The target is 2-aminomuconate deaminase from Burkholderiaceae.

Target sequence: MDTSDALPAGGHYNKWRVVGDLMFFAGQVPRDDDRKILGETLEEQTVATIRNVQKVLQSAGCDLKDLVQIRAYLADPSDFSRFNSVYAEVMGEIRPPRTMISCQLNGVLVEIDGVAAKPSV

Starting nanobody, numbered sequentially along its chain: QVQLVESGGGPVEAGGSLRLSCAASGRTSLIIFMAWFRQAPGKEREFLSVLEVYDRSTSIADSVKGRFTMSRDPAKITVYLQMNGLKPEDTAVYYCAALTNLQVPGLSSPDEYADWGQGTQVTVSS

Structure prediction before any mutation:
């Protein structure tokens, strides 16, 4: 029950795991199943990454509205304002607690991980 | 604030083919899905196909499966609807729509799309 399935992970880890009512998901990046980068600009990669977060949440019976925490990682701190603008457009009224830092990433501009609370079964 | 322009419609004989195009401009980086709908006179807008812009995956309505296919230009936000084996029943205005919001319950409902083109007429003669 508590392991990810259907989608290959990019290394030795589960894409998500459930502990109690909490669903923890591994960092999502703007890549497709073949690891090809989705989008060229910070804005495009942010949209693609949030969509990948939505997909991993949906694979565990959750959705963006169920997020209780996220962490965003940007390759370039000068992108924080642009990221915030696009993130707000895509997330709308969904405002989970968020930590955002900059750090070196593997060929992408943005990565997001987090935790969701599973809806009642 | 995306603008969508359809093209490629026109008259065609039954059994023929057309390829519709929809070019997006404006804040195109926010587009997550693009879709094709059609509306025949006196009928409601009918879902035909949707494409997820970044990974190019598609879904197509059962009513046109095997005859219509949707695709995207590899370099730009332009989507196509290839229509083969056209029938008089396919006569309609064909609309392109874009979705920039992930908080929607379904992709086949026209009410979920905020950005629409003006449409292109397809007329299939018997």
């Amino acid at each position: 029950m508590d392991t990810s399935d259907a989608l290959p992970a990019g290394g030795h880890y589960n894409k998500w795991r459930v502990v109690g009512d909490l669903m923890f998901f591994a960092g999502q990046v703007p890549r497709d199943d073949d690891r090809k980068i989705l989008g060229e600009t910070l804005e495009e990669q942010t949209v693609a990454t949030i969509r990948n977060v939505q997909k991993v949440l949906q694979s565990a019976g959750c959705d963006l509205k169920d997020l209780v925490q996220i962490r965003a990682y940007l390759a370039d701190p000068s992108d924080f304002s642009r990221f915030n603008s696009v993130y707000a457009e895509v997330m709308g009224e969904i405002r989970p607690p968020r930590t955002m830092i900059s750090c070196q990433l593997n060929g992408v501009l943005v990565e997001i991980d987090g935790v969701a609370a599973k809806p009642s079964v | 604030q995306v603008q969508l322009v359809e093209s490629g419609g026109g008259p065609v004989e039954a059994g023929g083919s057309l390829r519709l195009s929809c070019a997006a401009s404006g804040r195109t980086s926010l587009i997550i899905f693009m879709a094709w709908f059609r509306q025949a006179p006196g009928k409601e807008r009918e879902f035909l196909s949707v494409l997820e812009v970044y990974d190019r995956s598609t879904s197509i309505a059962d009513s046109v499966k095997g005859r219509f296919t949707m695709s995207r230009d590899p370099a730009k936000i332009t989507v196509y609807l290839q229509m083969n084996g056209l029938k008089p029943e396919d006569t309609a205005v064909y609309y392109c729509a874009a979705l920039t919001n992930l908080q929607v319950p379904g992709l086949s409902s026209p009410d979920e799309y905020a950005d629409w083109g003006q449409g292109t007429q397809v007329t299939v003669s018997s």

All structures and binding outcomes here are computed predictions, not measurements.

## Trial 1: Ser29 and Leu102

With Ser29 to Ala in CDR1 and Leu102 to Gln in CDR3, the binder is predicted to bind less tightly than the starting design, which remains the running best. Leu102 rests against target Ile50, Arg51, Gln54, Leu64 and Val90. Gln keeps the backbone hydrogen bond to Gln54 but packs only against Leu64 and Val90, and binder Ile32 loses target Val47. Ala29 sits closer to target Glu43 and Glu44 than Ser does, so the likelier cost is a polar amide in a largely hydrophobic patch.

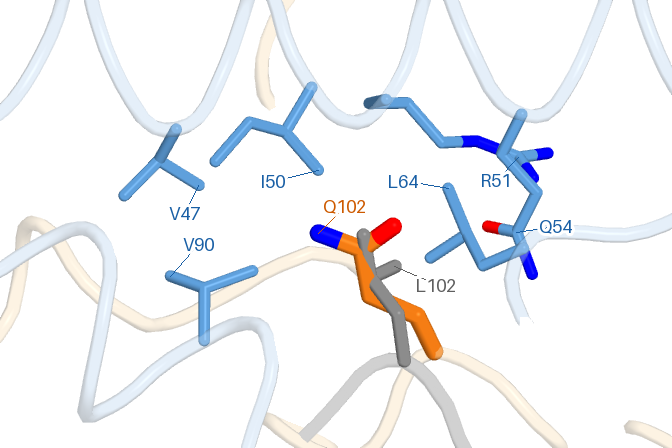
Leu102 to Gln near target Ile50, Leu64 and Val90, with the old side chain gray, the new one orange and target residues blue. Each close-up shows one of several predicted models, with close polar atoms joined by dashes; a bond that most other predictions lack is treated as absent in the text.

## Trial 2: Arg56 and Asn101

The variant with Arg56 to Gly in CDR2 and Asn101 to Asp in CDR3 forms a weaker predicted complex than the running best. Gly removes a positive charge near target Lys36, which might be expected to help, and neither Asn101 nor Asp holds a steady target contact. The contacts do not explain this loss.

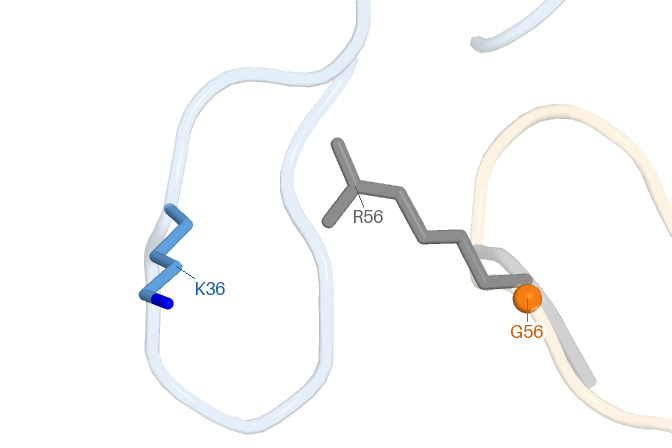
Arg56 to Gly, shown with target Lys36.

## Trial 3: Tyr54 and Leu102

Benchmarked against the running best, the variant with Tyr54 to Arg in CDR2 and Leu102 to Arg ranks far lower for predicted binding. Tyr54 covers target Leu38, Gly39, Glu44, Val47 and Ala48, so two broadly packed side chains become charged at once. The variant cannot be placed reliably on the target, perhaps because charge suits these partly nonpolar surfaces poorly.

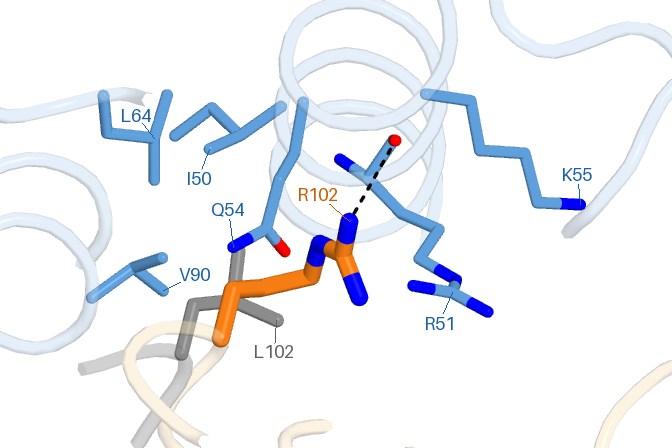
Leu102 to Arg, with target Ile50, Arg51, Lys55 and Leu64.

## Trial 4: Ser29 and Phe33

The predicted affinity conferred by Ser29 to Thr and Phe33 to Leu, both in CDR1, trails that of the running best. Thr packs against target Glu44, which Ser only grazes, but Leu gives up Phe33's contact with target Arg51. Aromatic rings pair well with arginine, and losing that pairing may outweigh the gain.

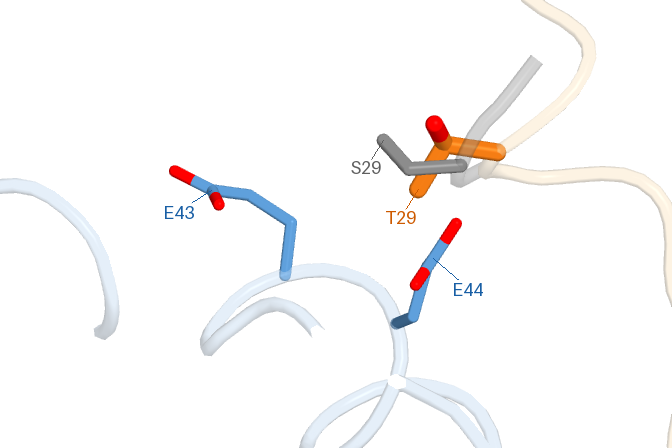
Ser29 to Thr beside target Glu43 and Glu44.

## Trial 5: Arg27 and Phe33

With Arg27 to Ile and Phe33 to Val in CDR1, the binder is predicted to bind far less tightly. The changes remove Arg27's salt bridge to target Glu89 and the ring that meets target Arg51. No dependable binding geometry emerges, and either loss could be responsible.

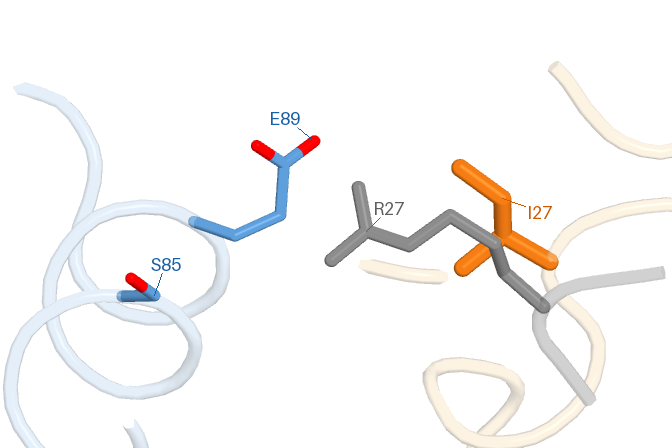
Arg27 to Ile, with target Ser85 and Glu89.

## Trial 6: Phe33 and Tyr54

The variant with Phe33 to Thr and Tyr54 to Phe forms a much weaker modelled complex than the running best, and its placement is uncertain. Binder position 54 loses only a hydroxyl, whereas position 33 again loses its ring against target Arg51. The ring seems the likelier cause, though neither change is tested alone.

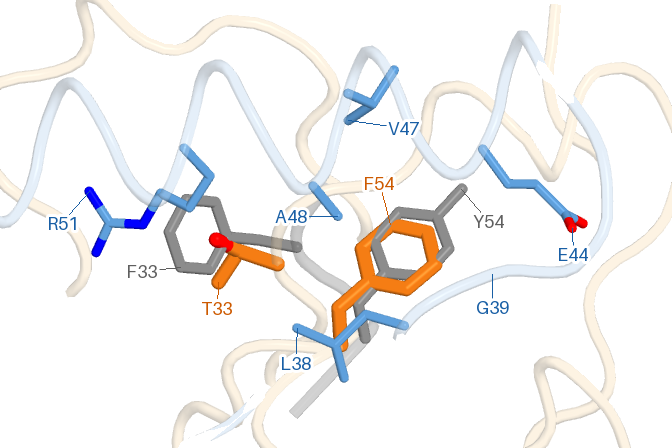
Tyr54 to Phe and Phe33 to Thr, with target Leu38, Glu44, Val47 and Arg51.

## Trial 7: Ile32 and Gln103

Set against the running best, the variant with Ile32 to Glu in CDR1 and Gln103 to Gly in CDR3 ranks far lower for predicted binding. Ile32 lies against target Val47 and Arg51, while Gln103 touches target Ile94 and hydrogen bonds to the backbone of target Met91. The variant finds no convincing fit. A carboxylate may be unwelcome beside Val47, and Gly may loosen the loop.

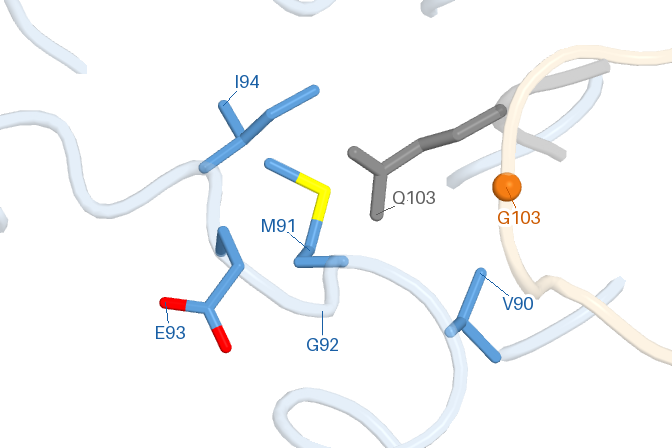
Gln103 to Gly near target Met91 and Ile94, with the variant laid onto the earlier design's pose.

## Trial 8: Tyr54 and Leu102

The computed affinity with Tyr54 to Ala and Leu102 to Ser falls far below that of the running best. The new contacts are uncertain, but such short side chains probably cannot cover the target surfaces around Val47 and Leu64 as Tyr and Leu do.

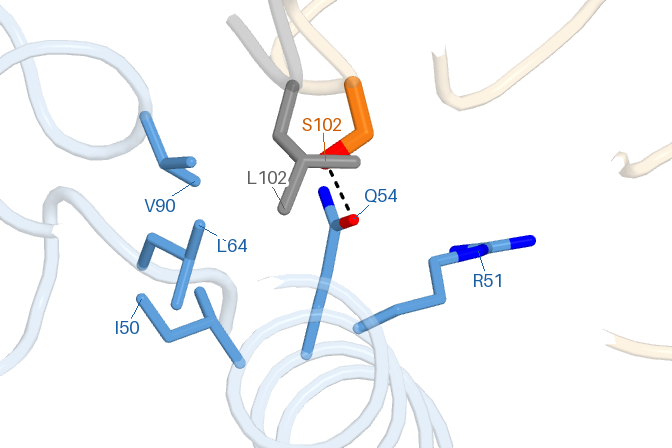
Leu102 to Ser, with target Ile50, Gln54, Leu64 and Val90.

## Trial 9: Ile32 and Asn101

With Ile32 to Glu and Asn101 to Ala, the binder is expected to bind much less tightly, and it has no well-defined position on the target. Asn101 has no steady contact to lose. As in trial 7, suspicion falls on putting a charge where Ile32 meets target Val47, even with the target's positive Arg51 nearby.

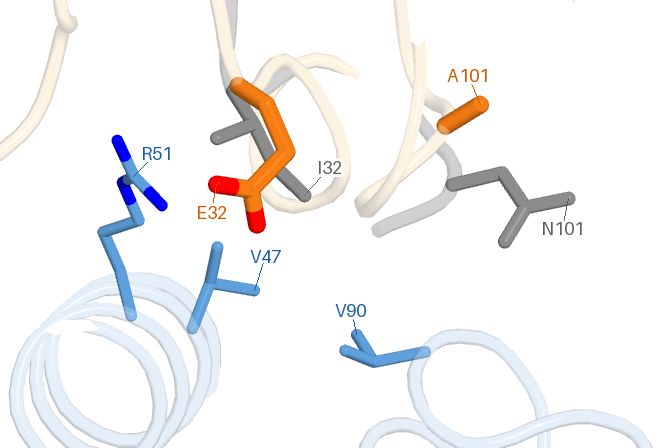
Ile32 to Glu and Asn101 to Ala, with target Val47, Arg51 and Val90.

## Trial 10: Gln103

The Gln103 to Ala variant forms a tighter predicted complex than the running best and replaces it. Ala gives up the hydrogen bond to target Met91 but still touches target Ile94. Binder Leu102 gains a backbone-to-backbone hydrogen bond with target Val90, while binder Tyr54 loses target Gly39. The smaller side chain may let CDR3 settle closer to the target.

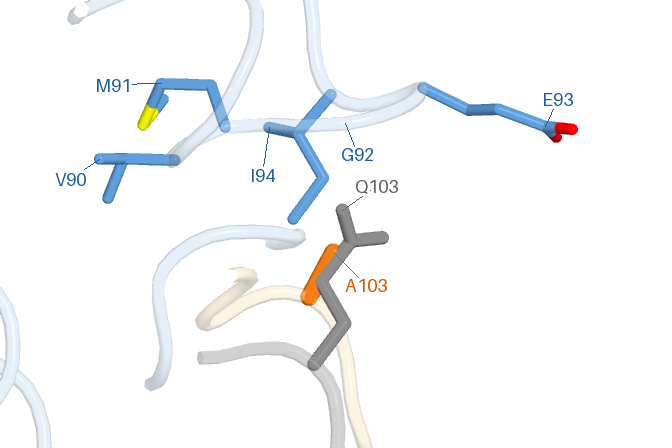
Gln103 to Ala beside target Val90, Met91 and Ile94.

## Trial 11: Tyr54 and Asp55

Benchmarked against the running best, the variant with Tyr54 to Met and Asp55 to Arg in CDR2 ranks higher for predicted binding, and both changes carry forward. Met touches target Leu38 in place of Glu44 and Val47. Arg55 also meets Leu38 and hydrogen bonds to target Asn52, and binder Thr100 gains contact with target Glu89. Together these gains apparently outweigh the costs at target Lys55, which loses its salt bridges to binder Asp55 and Glu52 and now has a positive neighbour.

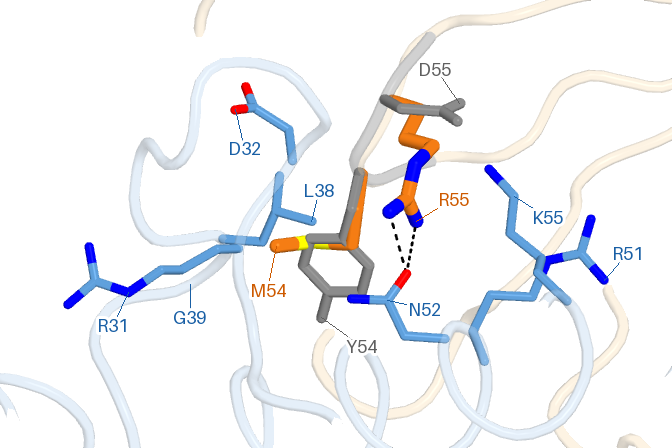
Asp55 to Arg and Tyr54 to Met near target Leu38, Asn52 and Lys55.

## Trial 12: Leu30 and Glu52

The predicted affinity conferred by Leu30 to Phe in CDR1 and Glu52 to Tyr in CDR2 trails that of the running best by a wide margin. Phe keeps Leu30's contact with target Val86 and adds Glu89. Tyr still lies against target Arg51 but cannot make Glu52's salt bridge, a plausible source of the loss. Binder Arg55 also trades its hydrogen bond to target Asn52 for a salt bridge with target Asp33.

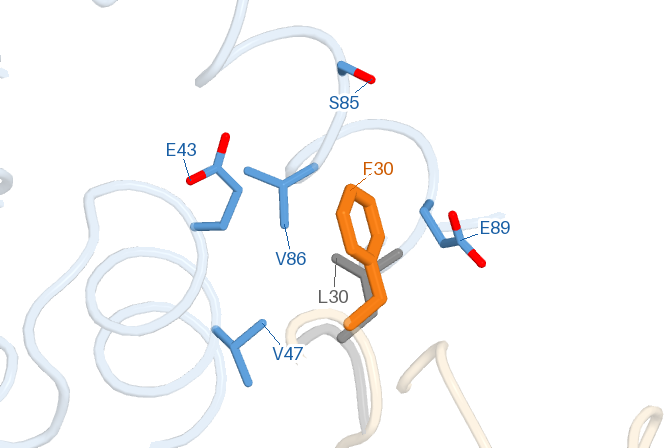
Leu30 to Phe beside target Val86 and Glu89.

## Trial 13: Glu52 and Thr100

With Glu52 to Trp and, in CDR3, Thr100 to Leu, the binder is predicted to bind far less tightly. Trp cannot form the salt bridge to target Arg51, and Leu lacks the hydroxyl of Thr100, which hydrogen bonds to target Glu89. No reliable arrangement is found, suggesting that nonpolar bulk is a poor substitute at one or both sites.

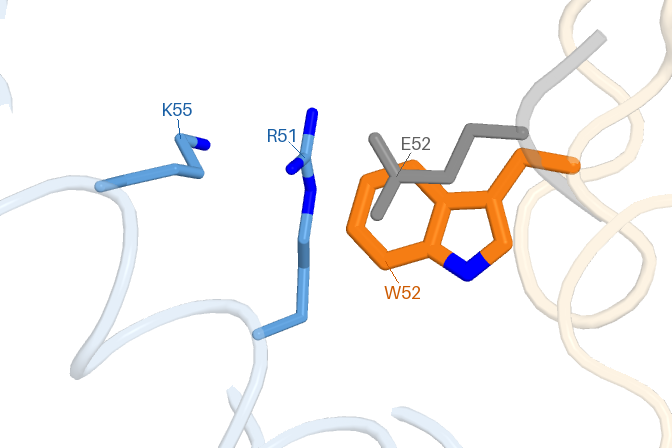
Glu52 to Trp, with target Arg51 and Lys55.

## Trial 14: Met54 and Asn101

The variant with Met54 to Leu and Asn101 to Ser forms a tighter modelled complex and becomes the running best. Where Met touches Leu38 in a target loop, Leu rests on Glu44 and Ala48 in a target helix. Ser101 hydrogen bonds to the backbone of target Val90, which Asn only brushes. The branched side chain's fit, the well-placed hydroxyl or both may account for the gain.

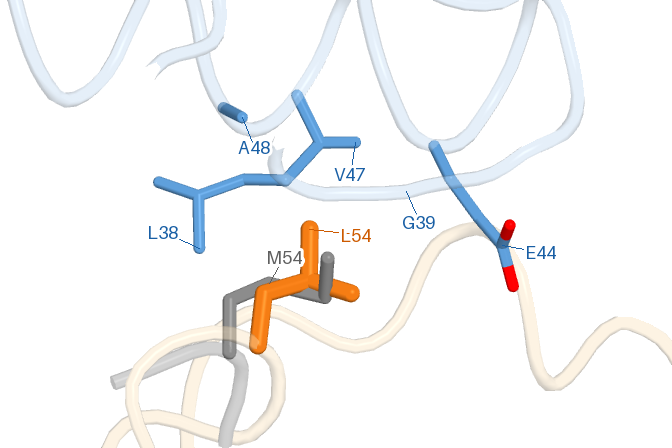
Met54 to Leu near target Leu38, Glu44 and Ala48.

## Trial 15: Glu52 and Arg55

Compared with the running best, the variant with Glu52 to Asp and Arg55 to Glu ranks far lower for predicted binding. The shorter Asp keeps the salt bridge to target Arg51 but no longer packs against it. Glu55 replaces like-charge pairings with a salt bridge to target Lys55, yet loses target Leu38 and Asn52, and binder Leu54 leaves target Glu44. Better charge matching seems unable to repay the lost packing and hydrogen bond.

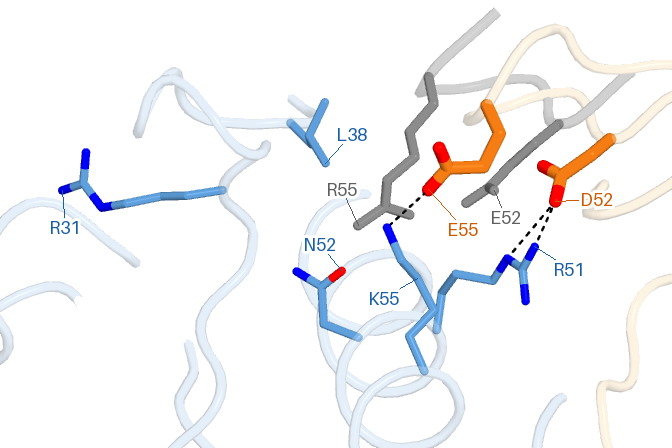
Arg55 to Glu and Glu52 to Asp, with target Leu38, Arg51, Asn52 and Lys55.

## Trial 16: Ser29 and Leu30

The predicted affinity conferred by Ser29 to Lys and Leu30 to Ile exceeds that of the running best, and both are kept. Ser29 hardly reaches the target, whereas the long, positive Lys lies against target Glu89 and forms a salt bridge. Ile30 contacts target Glu43 and Val47 instead of Val86, and binder Leu54 shifts from target Ala48 to Val47. Both the charge pair and the repacking may contribute.

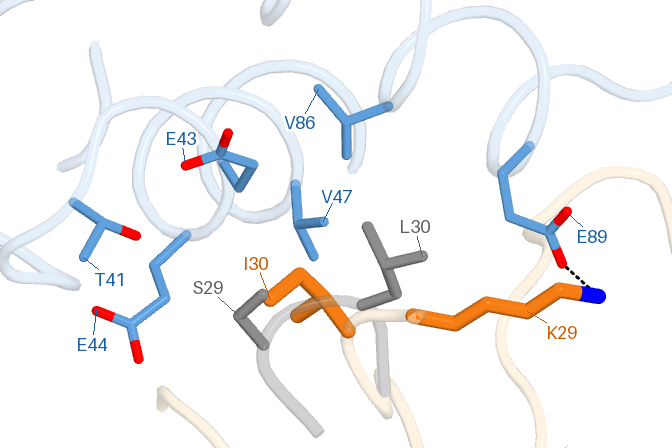
Leu30 to Ile and Ser29 to Lys near target Glu43, Val47, Val86 and Glu89.

## Trial 17: Ile30 and Ala103

With Ile30 to Trp and Ala103 to Tyr, the binder is predicted to bind far less tightly. Trp keeps target Glu43 and adds Ser85, Val86 and Glu89, while Tyr keeps target Ile94 and adds Met91 and Gly92. However, binder positions 30 and 54 both lose target Val47, and binder Lys29 abandons its salt bridge for target Thr41 and Glu44. The added bulk probably displaces more useful contacts than it makes.

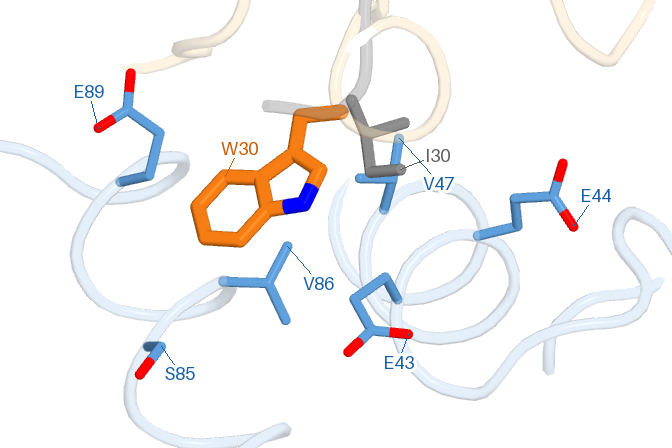
Ile30 to Trp among target Glu43, Val47, Ser85, Val86 and Glu89.

## What the predictions favor

The best design comes from trial 16 and is predicted to bind far more tightly than the start. It carries Ser29 to Lys, Leu30 to Ile, Tyr54 to Leu, Asp55 to Arg, Asn101 to Ser and Gln103 to Ala.

Final sequence: QVQLVESGGGPVEAGGSLRLSCAASGRTKIIIFMAWFRQAPGKEREFLSVLEVLRRSTSIADSVKGRFTMSRDPAKITVYLQMNGLKPEDTAVYYCAALTSLAVPGLSSPDEYADWGQGTQVTVSS

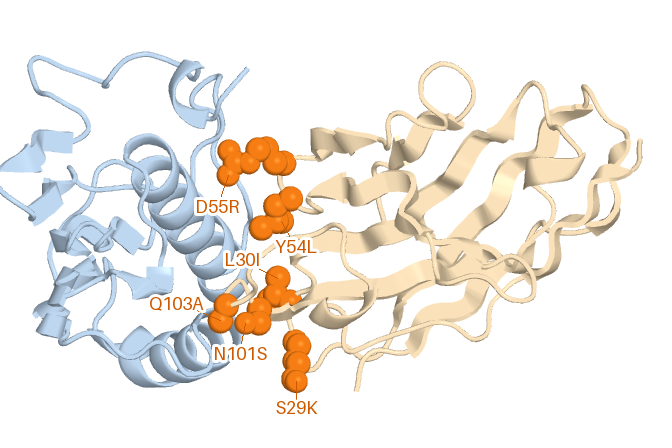
The final complex, with the target pale blue, the binder pale orange and side chains that differ from the start as orange spheres.

The predictions favor medium-sized hydrophobic side chains against the target's helices: binder Leu102 among target Ile50, Leu64 and Val90, and binder Ile30, Ile32 and Leu54 around target Val47. Target Arg51 appears to want both an aromatic ring, binder Phe33, and an acid long enough to pack against it, binder Glu52.

Around that core, binder Lys29 and Thr100 offer target Glu89 a positive charge and a hydrogen bond, and the long binder Arg55 reaches target Asn52. Small residues flanking binder Leu102, Ser101 and Ala103, accompany hydrogen bonds to the backbone of target Val90.

The predictions disfavor polar or charged replacements at binder positions 32 and 102, losing the ring at 33, replacing Glu52, and aromatic bulk at 30 or 103. Only Gln103 to Ala is tested alone, so the other preferences are inferences from paired changes and modelled contacts.